# Nanobody recognition of a helix-turn-helix regulator

A tryptophan, the only one in the target sequence, sits in a loop beside the strands that make up much of this binding site. The target is a helix-turn-helix transcriptional regulator from a Candidatus Bathyarchaeota archaeon, possibly one domain of it, and the binder is a nanobody. All structures and binding effects described here are predicted by computation, and none has been measured.

Target sequence: MEENLKKEIVQHITKNLLDIQILRIINKQPTWGYQIKKQIEAMSGLKIRHGALYPLLQKLENKGLITSQKQQQGKRTRKMYTLTEKEKNT

Starting nanobody: QVQLVETGGGLVQPGGSLRLSCTASGFTDKYAAMTWYRQAPGKQRELVAVIAYDPSKTNYTDSVRGRFTISRDNTKNMVYLQMNSLKPEDTAVYYCNVIKNTSWGQGTQVTVSS

The two are predicted to dock like this:
Amino acid sequence: MEENLKKEIVQHITKNLLDIQILRIINKQPTWGYQIKKQIEAMSGLKIRHGALYPLLQKLENKGLITSQKQQQGKRTRKMYTLTEKEKNT
Amino acid sequence: QVQLVETGGGLVQPGGSLRLSCTASGFTDKYAAMTWYRQAPGKQRELVAVIAYDPSKTNYTDSVRGRFTISRDNTKNMVYLQMNSLKPEDTAVYYCNVIKNTSWGQGTQVTVSS
Repeated sequence: MEENLKKEIVQHITKNLLDIQILRIINKQPTWGYQIKKQIEAMSGLKIRHGALYPLLQKLENKGLITSQKQQQGKRTRKMYTLTEKEKNT
Repeated sequence: QVQLVETGGGLVQPGGSLRLSCTASGFTDKYAAMTWYRQAPGKQRELVAVIAYDPSKTNYTDSVRGRFTISRDNTKNMVYLQMNSLKPEDTAVYYCNVIKNTSWGQGTQVTVSS
């Protein structure tokens, strides 16, 4: 199988499944944002940019599917994400 | 009104262990995740551990992973923090909370000193 075709198929699948994969990761356990990024990159073999991931996390939180807890460390902010009970009730 | 009571702090030597307990009451989302935070003098309060309503689903800040264990008893609305292999840098006031709650209990002091 051509290497370029395999990469294109993986990229397409990853983009169309990204929000599902985020929710699956957080469903296994409360998860730091940087851990979500690393796990998606490990599963897909593709680098996921900060600018691609964190807006999706914010969208999912705004929809009430996940919630976050901040940790401020100097000028850096980290977030731990958990699933909300909204999914349980629907 | 959420009420949070932390207990179990104390003075221990490096390498020692403590078990913190937290009783939470008055919150409306009984399925909420619960947390432990700590605050050392002159520092911001930092997240230590999170446990989902399902007690098997936990995570930790990196500095305590492998040494601290969060657990909960959903029938008693209690959360615990087992702290092993304590280090001087673990010295802080420890607070529990319920996710999204903005008020705090008094906390419990943990001091690790030789």

Numbering runs sequentially along each chain and follows no antibody scheme. Initially, the nanobody's framework residue Leu47 rests against target Trp32 and Met80. Of its three binding loops, CDR1 reaches target Glu85, CDR2 lies around target Pro30, and CDR3 meets the strands.

Each design carries one or two swaps and is compared with the reference, the best design so far. The starting nanobody is the first reference.

## Y31N/T35R

In CDR1, Tyr31 leans on target Glu85, while Thr35 has no lasting contact. Swapping both is computed to be unfavorable, and no reliable binding pose emerges. The loss of aromatic surface or the bulk of arginine could be responsible.

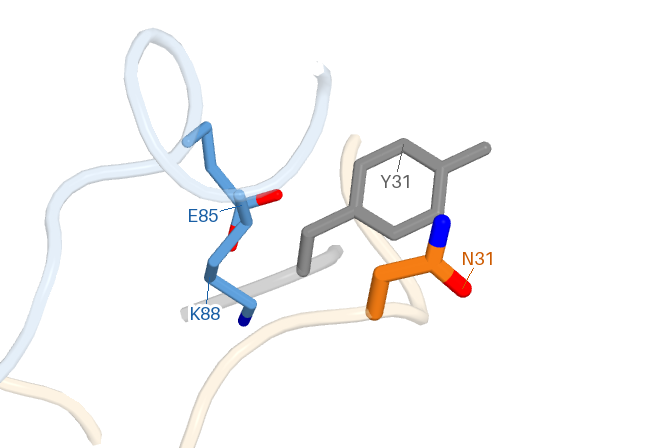
Y31N beside target Glu85 and Lys88, with the old side chain gray, the new one orange and target residues blue. These views use one predicted model apiece and draw its polar contacts as dashes; the text goes by what most predictions agree on, which may be fewer bonds.

## A33S

Ala33, also in CDR1, makes no steady contact with the target. Serine here is computed to be neutral, so the reference stands. It just grazes target Thr82, which suggests that the added hydroxyl finds little to do.

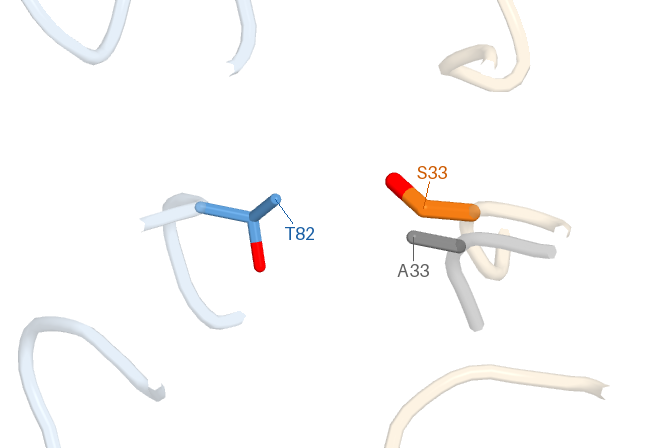
A33S with target Thr82.

## A52F/K57T

In CDR2, Ala52 brushes target Pro30. Lys57 lies along target Asn27, Lys28 and Gln29 and donates a hydrogen bond to the Asn27 backbone. This design is computed to be unfavorable and has no dependable pose. Phenylalanine may crowd the target loop, or threonine may be too short to replace the lysine.

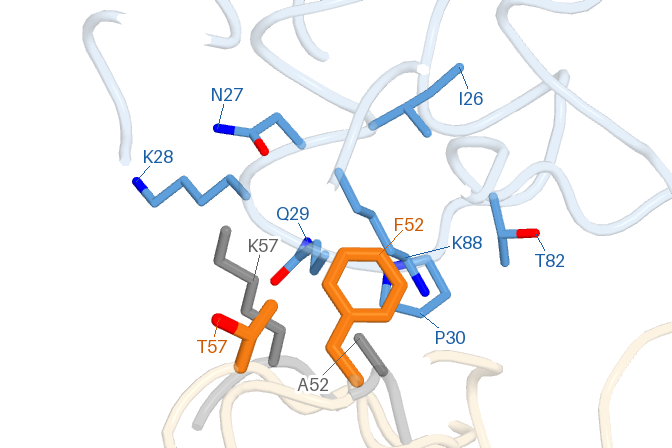
A52F/K57T with nearby target residues, including Asn27, Lys28, Gln29 and Pro30.

## Y53W/I99P

Tyr53 in CDR2 skims target Lys88, and Ile99 in CDR3 sits against target Gln69 and Thr82. Together the swaps are computed to be favorable, and both enter the reference.

Trp53 now rests on target Glu85 and Pro99 on target Thr67. Binder Ala33 gains packing against target Thr82, as does binder Leu47 against target Gln71. Hydrogen bonds from binder Tyr37, Asn59 and Tyr60 to target Gln69, Gln35 and Trp32, respectively, disappear. A broader ring and a stiffer CDR3 may allow a fit that outweighs those bonds.

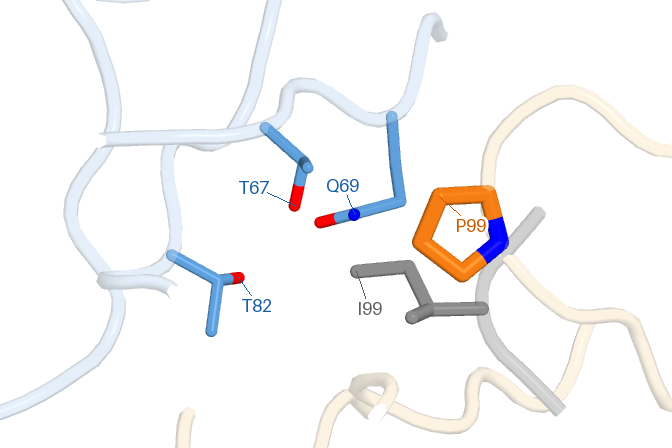
I99P with target Thr67, Gln69 and Thr82.

## D29L

Asp29 in CDR1 has no regular partner on the target. Leucine leaves computed binding essentially unchanged and is not kept. It finds no partner either, and although binder Trp53 picks up target Thr84, the charge at position 29 appears to matter little.

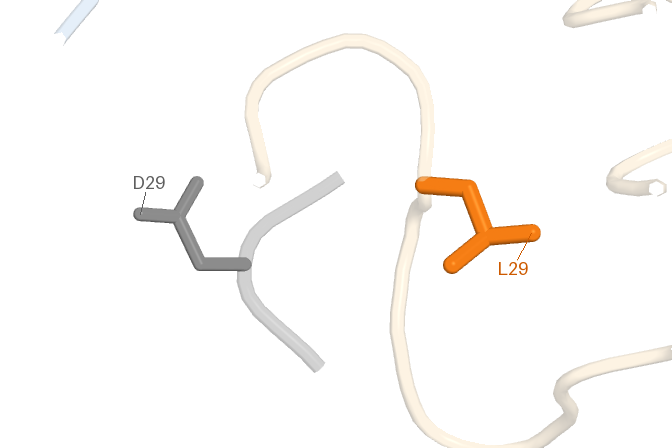
D29L, with the old binder laid onto the new pose and no target residue near enough to draw.

## Y31R/N59M

Binder Tyr31 now touches target Glu85 and Lys88. Asn59 in CDR2 hydrogen-bonds to the backbone of target Pro30 and nestles against that residue and target Met80. The computed effect of the two swaps is unfavorable.

Arg31 forms a salt bridge with target Glu85. Met59 touches target Pro30, Trp32 and Met80 but cannot make the backbone bond, and binder Val50 loses contact with Met80. Those losses plausibly cost more than the salt bridge returns.

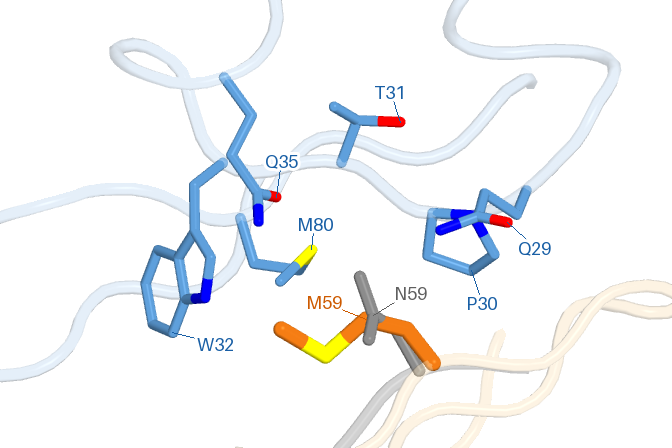
N59M among target residues including Pro30, Trp32 and Met80.

## V50Q/N59L

Val50 in CDR2 shares the target's Pro30 and Met80 patch with binder Asn59. Replacing both is computed to be strongly unfavorable, leaving no credible pose. Glutamine brings a polar group to a nonpolar surface, while leucine removes a hydrogen-bond donor, and either change could spoil the fit.

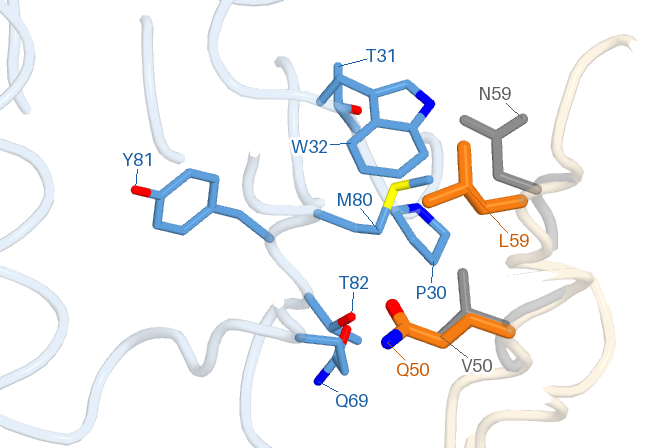
V50Q/N59L laid onto the earlier design's pose, near target Pro30, Trp32 and Met80.

## D54S/T58I

Within CDR2, Asp54 has no stable contact and Thr58 only brushes target Gln29 and Pro30. The design is computed to be about level with the reference, which stays. Ser54 grazes target Glu85 and Ile58 keeps the same faint contacts as threonine, suggesting that both lie at the margin of the interface.

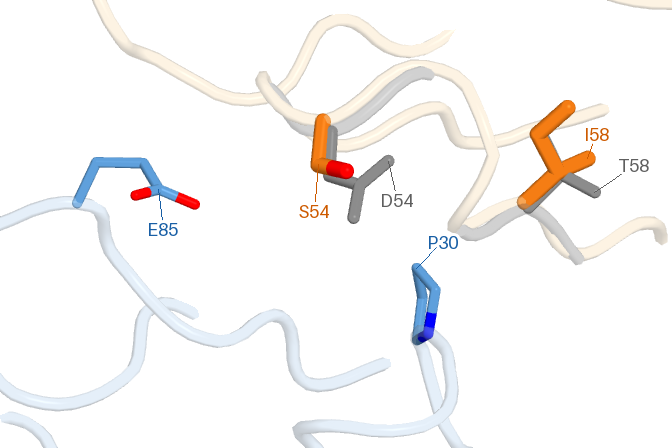
D54S/T58I with target Pro30 and Glu85.

## P99L

Pro99 in CDR3 lies against target Thr67. A leucine in its place is computed to be highly unfavorable, and the nanobody can no longer be placed with confidence. Proline restricts the backbone, so it may hold a loop shape that a larger, more flexible residue cannot.

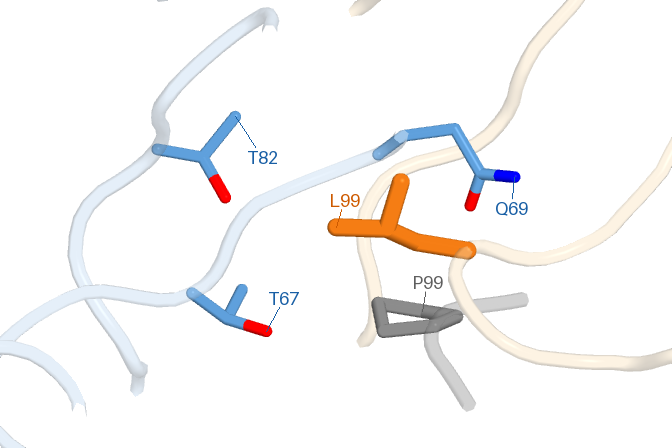
P99L with target Thr67, Gln69 and Thr82.

## A33P

In the reference, Ala33 of CDR1 touches target Thr82. The swap to proline is computed to be favorable and is carried forward.

Pro33 spans target Thr67 and Thr82, and binder Lys100 gains a salt bridge with target Glu61. The compact ring probably suits the methyl groups of the two threonines while steadying CDR1, benefits that the earlier serine could not offer.

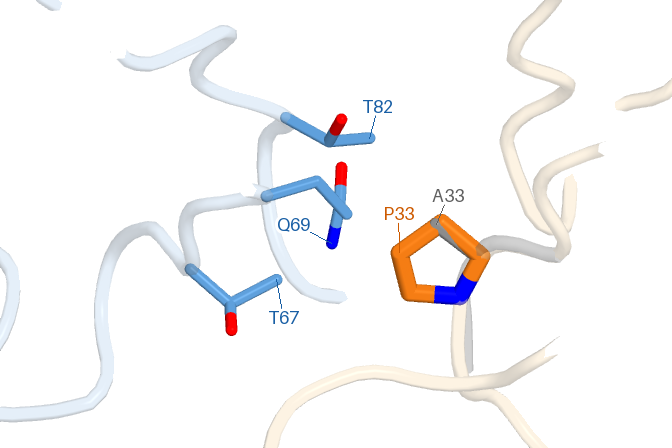
A33P with target Thr67, Gln69 and Thr82.

## K57Y/N59L

Binder Lys57 lies against target Asn27 and hydrogen-bonds to both its backbone and its side chain, while binder Asn59 bonds to the backbone of target Pro30. This pair of swaps is computed to be strongly unfavorable. No trustworthy pose remains, plausibly because CDR2 gives up both of these holds on the target backbone.

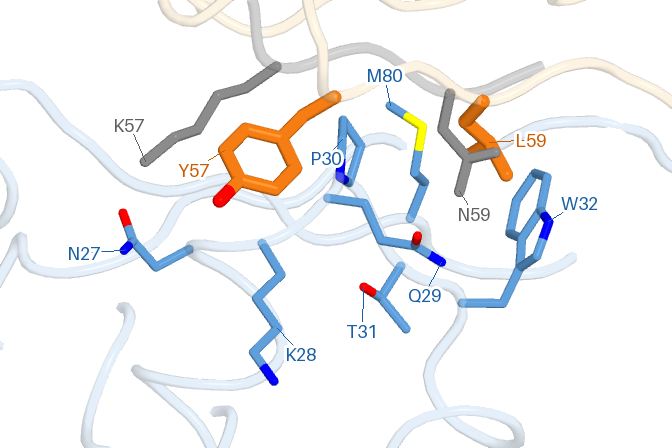
K57Y/N59L with target Asn27 through Trp32 and Met80.

## P99I

This swap returns binder Pro99, which touches target Thr67, to the original isoleucine. The reversal is computed to be very unfavorable and yields no reliable pose. Isoleucine does support a pose in the starting nanobody, so the need for proline may depend on the other swaps now present. As with leucine, a nonpolar side chain alone seems insufficient.

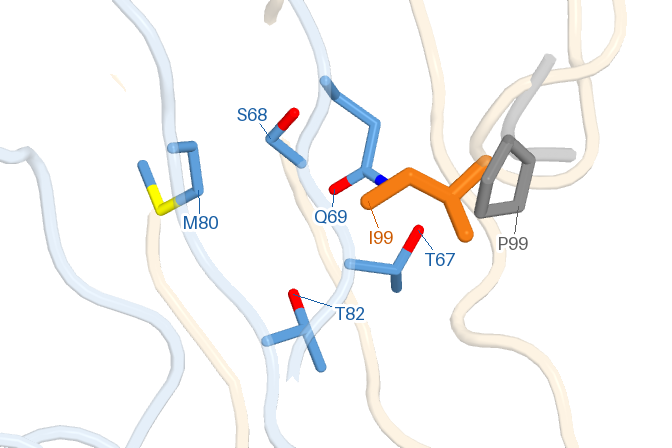
P99I laid onto the earlier design's pose, near target Thr67, Gln69 and Thr82.

## P33V/D54Q

Binder Pro33 covers target Thr67 and Thr82, whereas binder Asp54 has no steady partner. The computed result is strongly unfavorable, with no convincing pose. Since position 54 accepts serine in an earlier design, losing the proline is the likelier cause, though neither swap is tested alone.

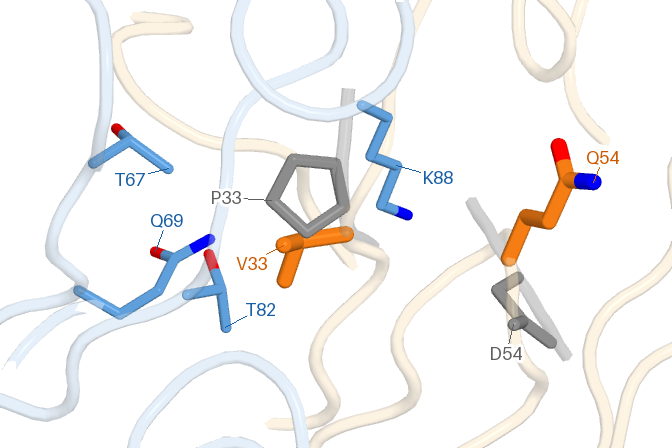
P33V/D54Q with target Thr67, Gln69, Thr82 and Lys88.

## K57T

Here binder Lys57, with its hydrogen bonds and packing at target Asn27, is changed by itself. Threonine is computed to be unfavorable by a wide margin.

Thr57 settles against target Gln29 and Pro30 without reaching Asn27, and the salt bridge from binder Lys100 to target Glu61 is lost. The position appears to need lysine's long chain and terminal amine, for which nearby packing is a poor substitute.

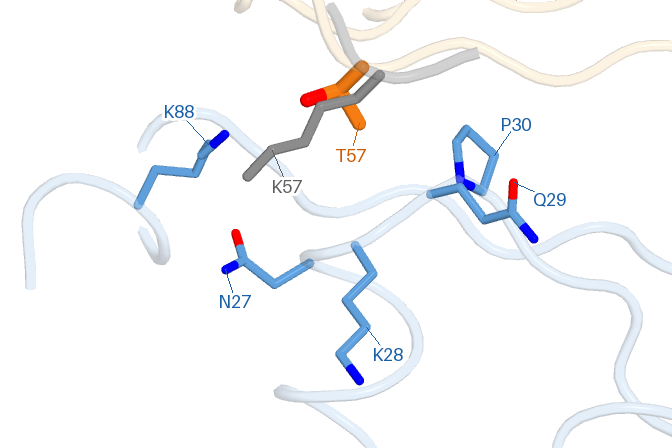
K57T with target Asn27, Lys28, Gln29, Pro30 and Lys88.

## V50P/T58A

Binder Val50 presses on target Pro30 and Met80, and binder Thr58 lightly touches target Gln29 and Pro30. The design is computed to be highly unfavorable, and its pose is uncertain. Position 58 tolerates isoleucine in an earlier design, so suspicion falls on Pro50, which lacks a backbone NH and could distort the strand leading into CDR2.

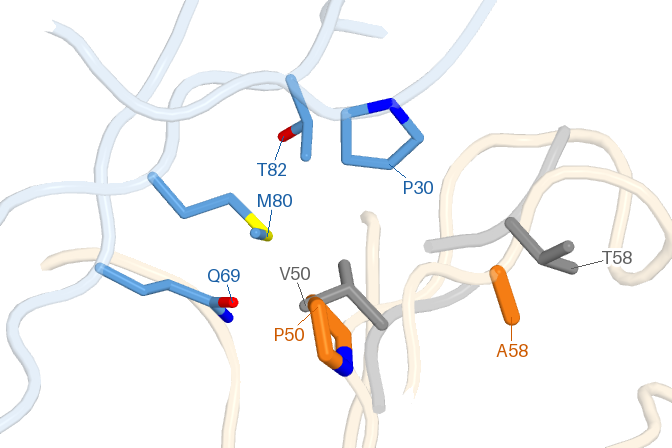
V50P/T58A with target Pro30, Gln69, Met80 and Thr82.

## Y31K/T58Y

Binder Tyr31 rests on target Glu85, with binder Thr58 at the fringe of target Gln29 and Pro30. These swaps are computed to be favorable, and the design becomes the reference.

Lys31 still lies against target Glu85, and Tyr58 remains marginal. Binder Lys57 loses its packing and side-chain bond with target Asn27 but keeps the backbone bond. These contacts do not explain the gain. Lys31 may be drawn to the glutamate's charge, but no salt bridge appears, and neither swap can be credited separately.

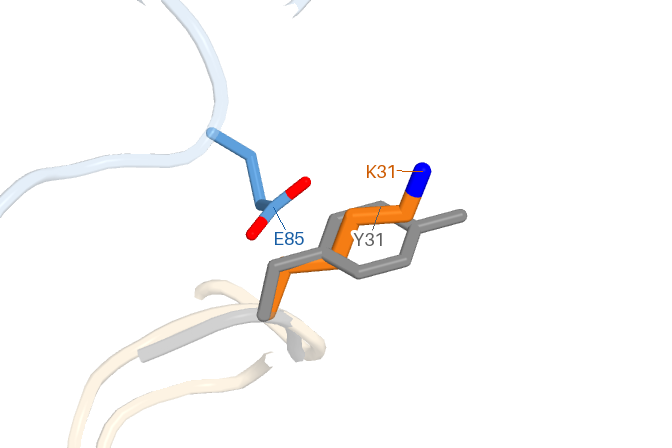
Y31K with target Glu85.

## T35L

Thr35 in CDR1 now just reaches target Gln69. Leucine is computed to be unfavorable, so the threonine stays.

Leu35 packs against target Gln69, binder Tyr37 regains its hydrogen bond to that residue, and binder Lys57 recovers its fuller contact with target Asn27. However, binder Pro33 leaves target Thr67, and framework Gln44 loses a hydrogen bond to the backbone of target Gly74. The larger side chain may shift the nanobody away from more useful contacts.

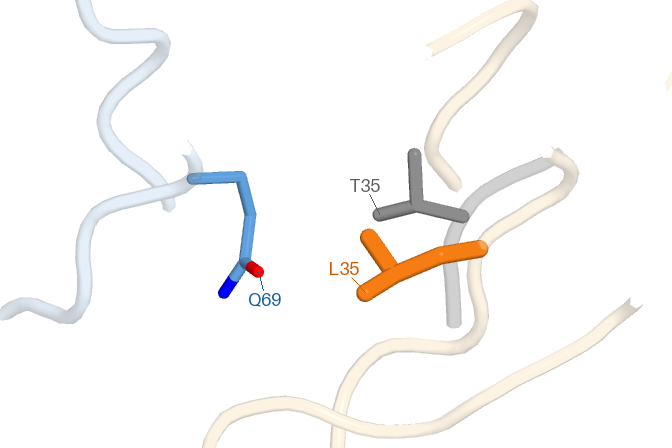
T35L with target Gln69.

## Y31K/A33P/Y53W/T58Y/I99P

The best design overall combines Y53W/I99P, A33P and Y31K/T58Y. Its binding is computed to be far more favorable than that of the starting nanobody, and its interface is predicted with moderate confidence.

Final sequence: QVQLVETGGGLVQPGGSLRLSCTASGFTDKKAPMTWYRQAPGKQRELVAVIAWDPSKYNYTDSVRGRFTISRDNTKNMVYLQMNSLKPEDTAVYYCNVPKNTSWGQGTQVTVSS

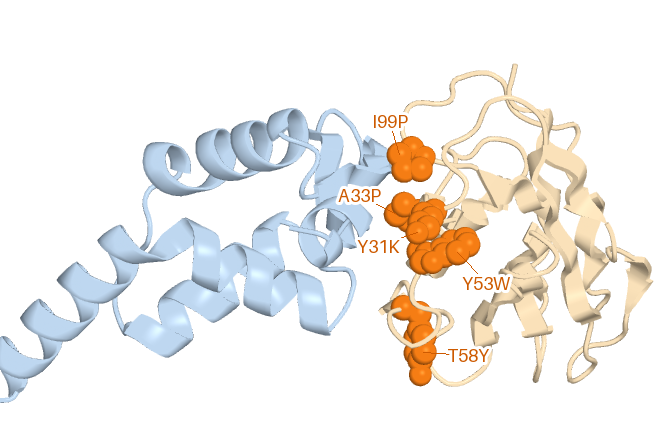
The whole final complex, with the target pale blue, the binder pale orange and side chains that differ from the start as orange spheres.

## What the target wants from a binder

The predictions favor compact, rigid residues against the target's strand threonines: binder Pro33 on Thr67 and Thr82, and binder Pro99 on Thr67. Single swaps support both choices. They also favor hydrogen-bond donors that reach the target backbone, namely binder Lys57 at Asn27 and binder Asn59 at Pro30, although the evidence for Asn59 comes only from paired swaps.

Nonpolar contacts complete the modelled core, with binder Val50 on target Pro30 and Met80, and binder Leu47 on target Trp32, Gln71 and Met80. Binder Gln44 adds a polar contact at target Gly74, though neither it nor Leu47 is varied. Near target Glu85, the favored design places Lys31 and Trp53, each introduced alongside another swap. Binder positions 29, 54 and 58 appear more permissive.

The predictions disfavor replacing either proline with a branched aliphatic residue, shortening Lys57 or enlarging position 35. Designs with a nonpolar residue at 59, or with glutamine or proline at 50, also fare poorly. In these models, an added salt bridge or packing contact is no assurance of a gain when an existing backbone hydrogen bond is given up for it.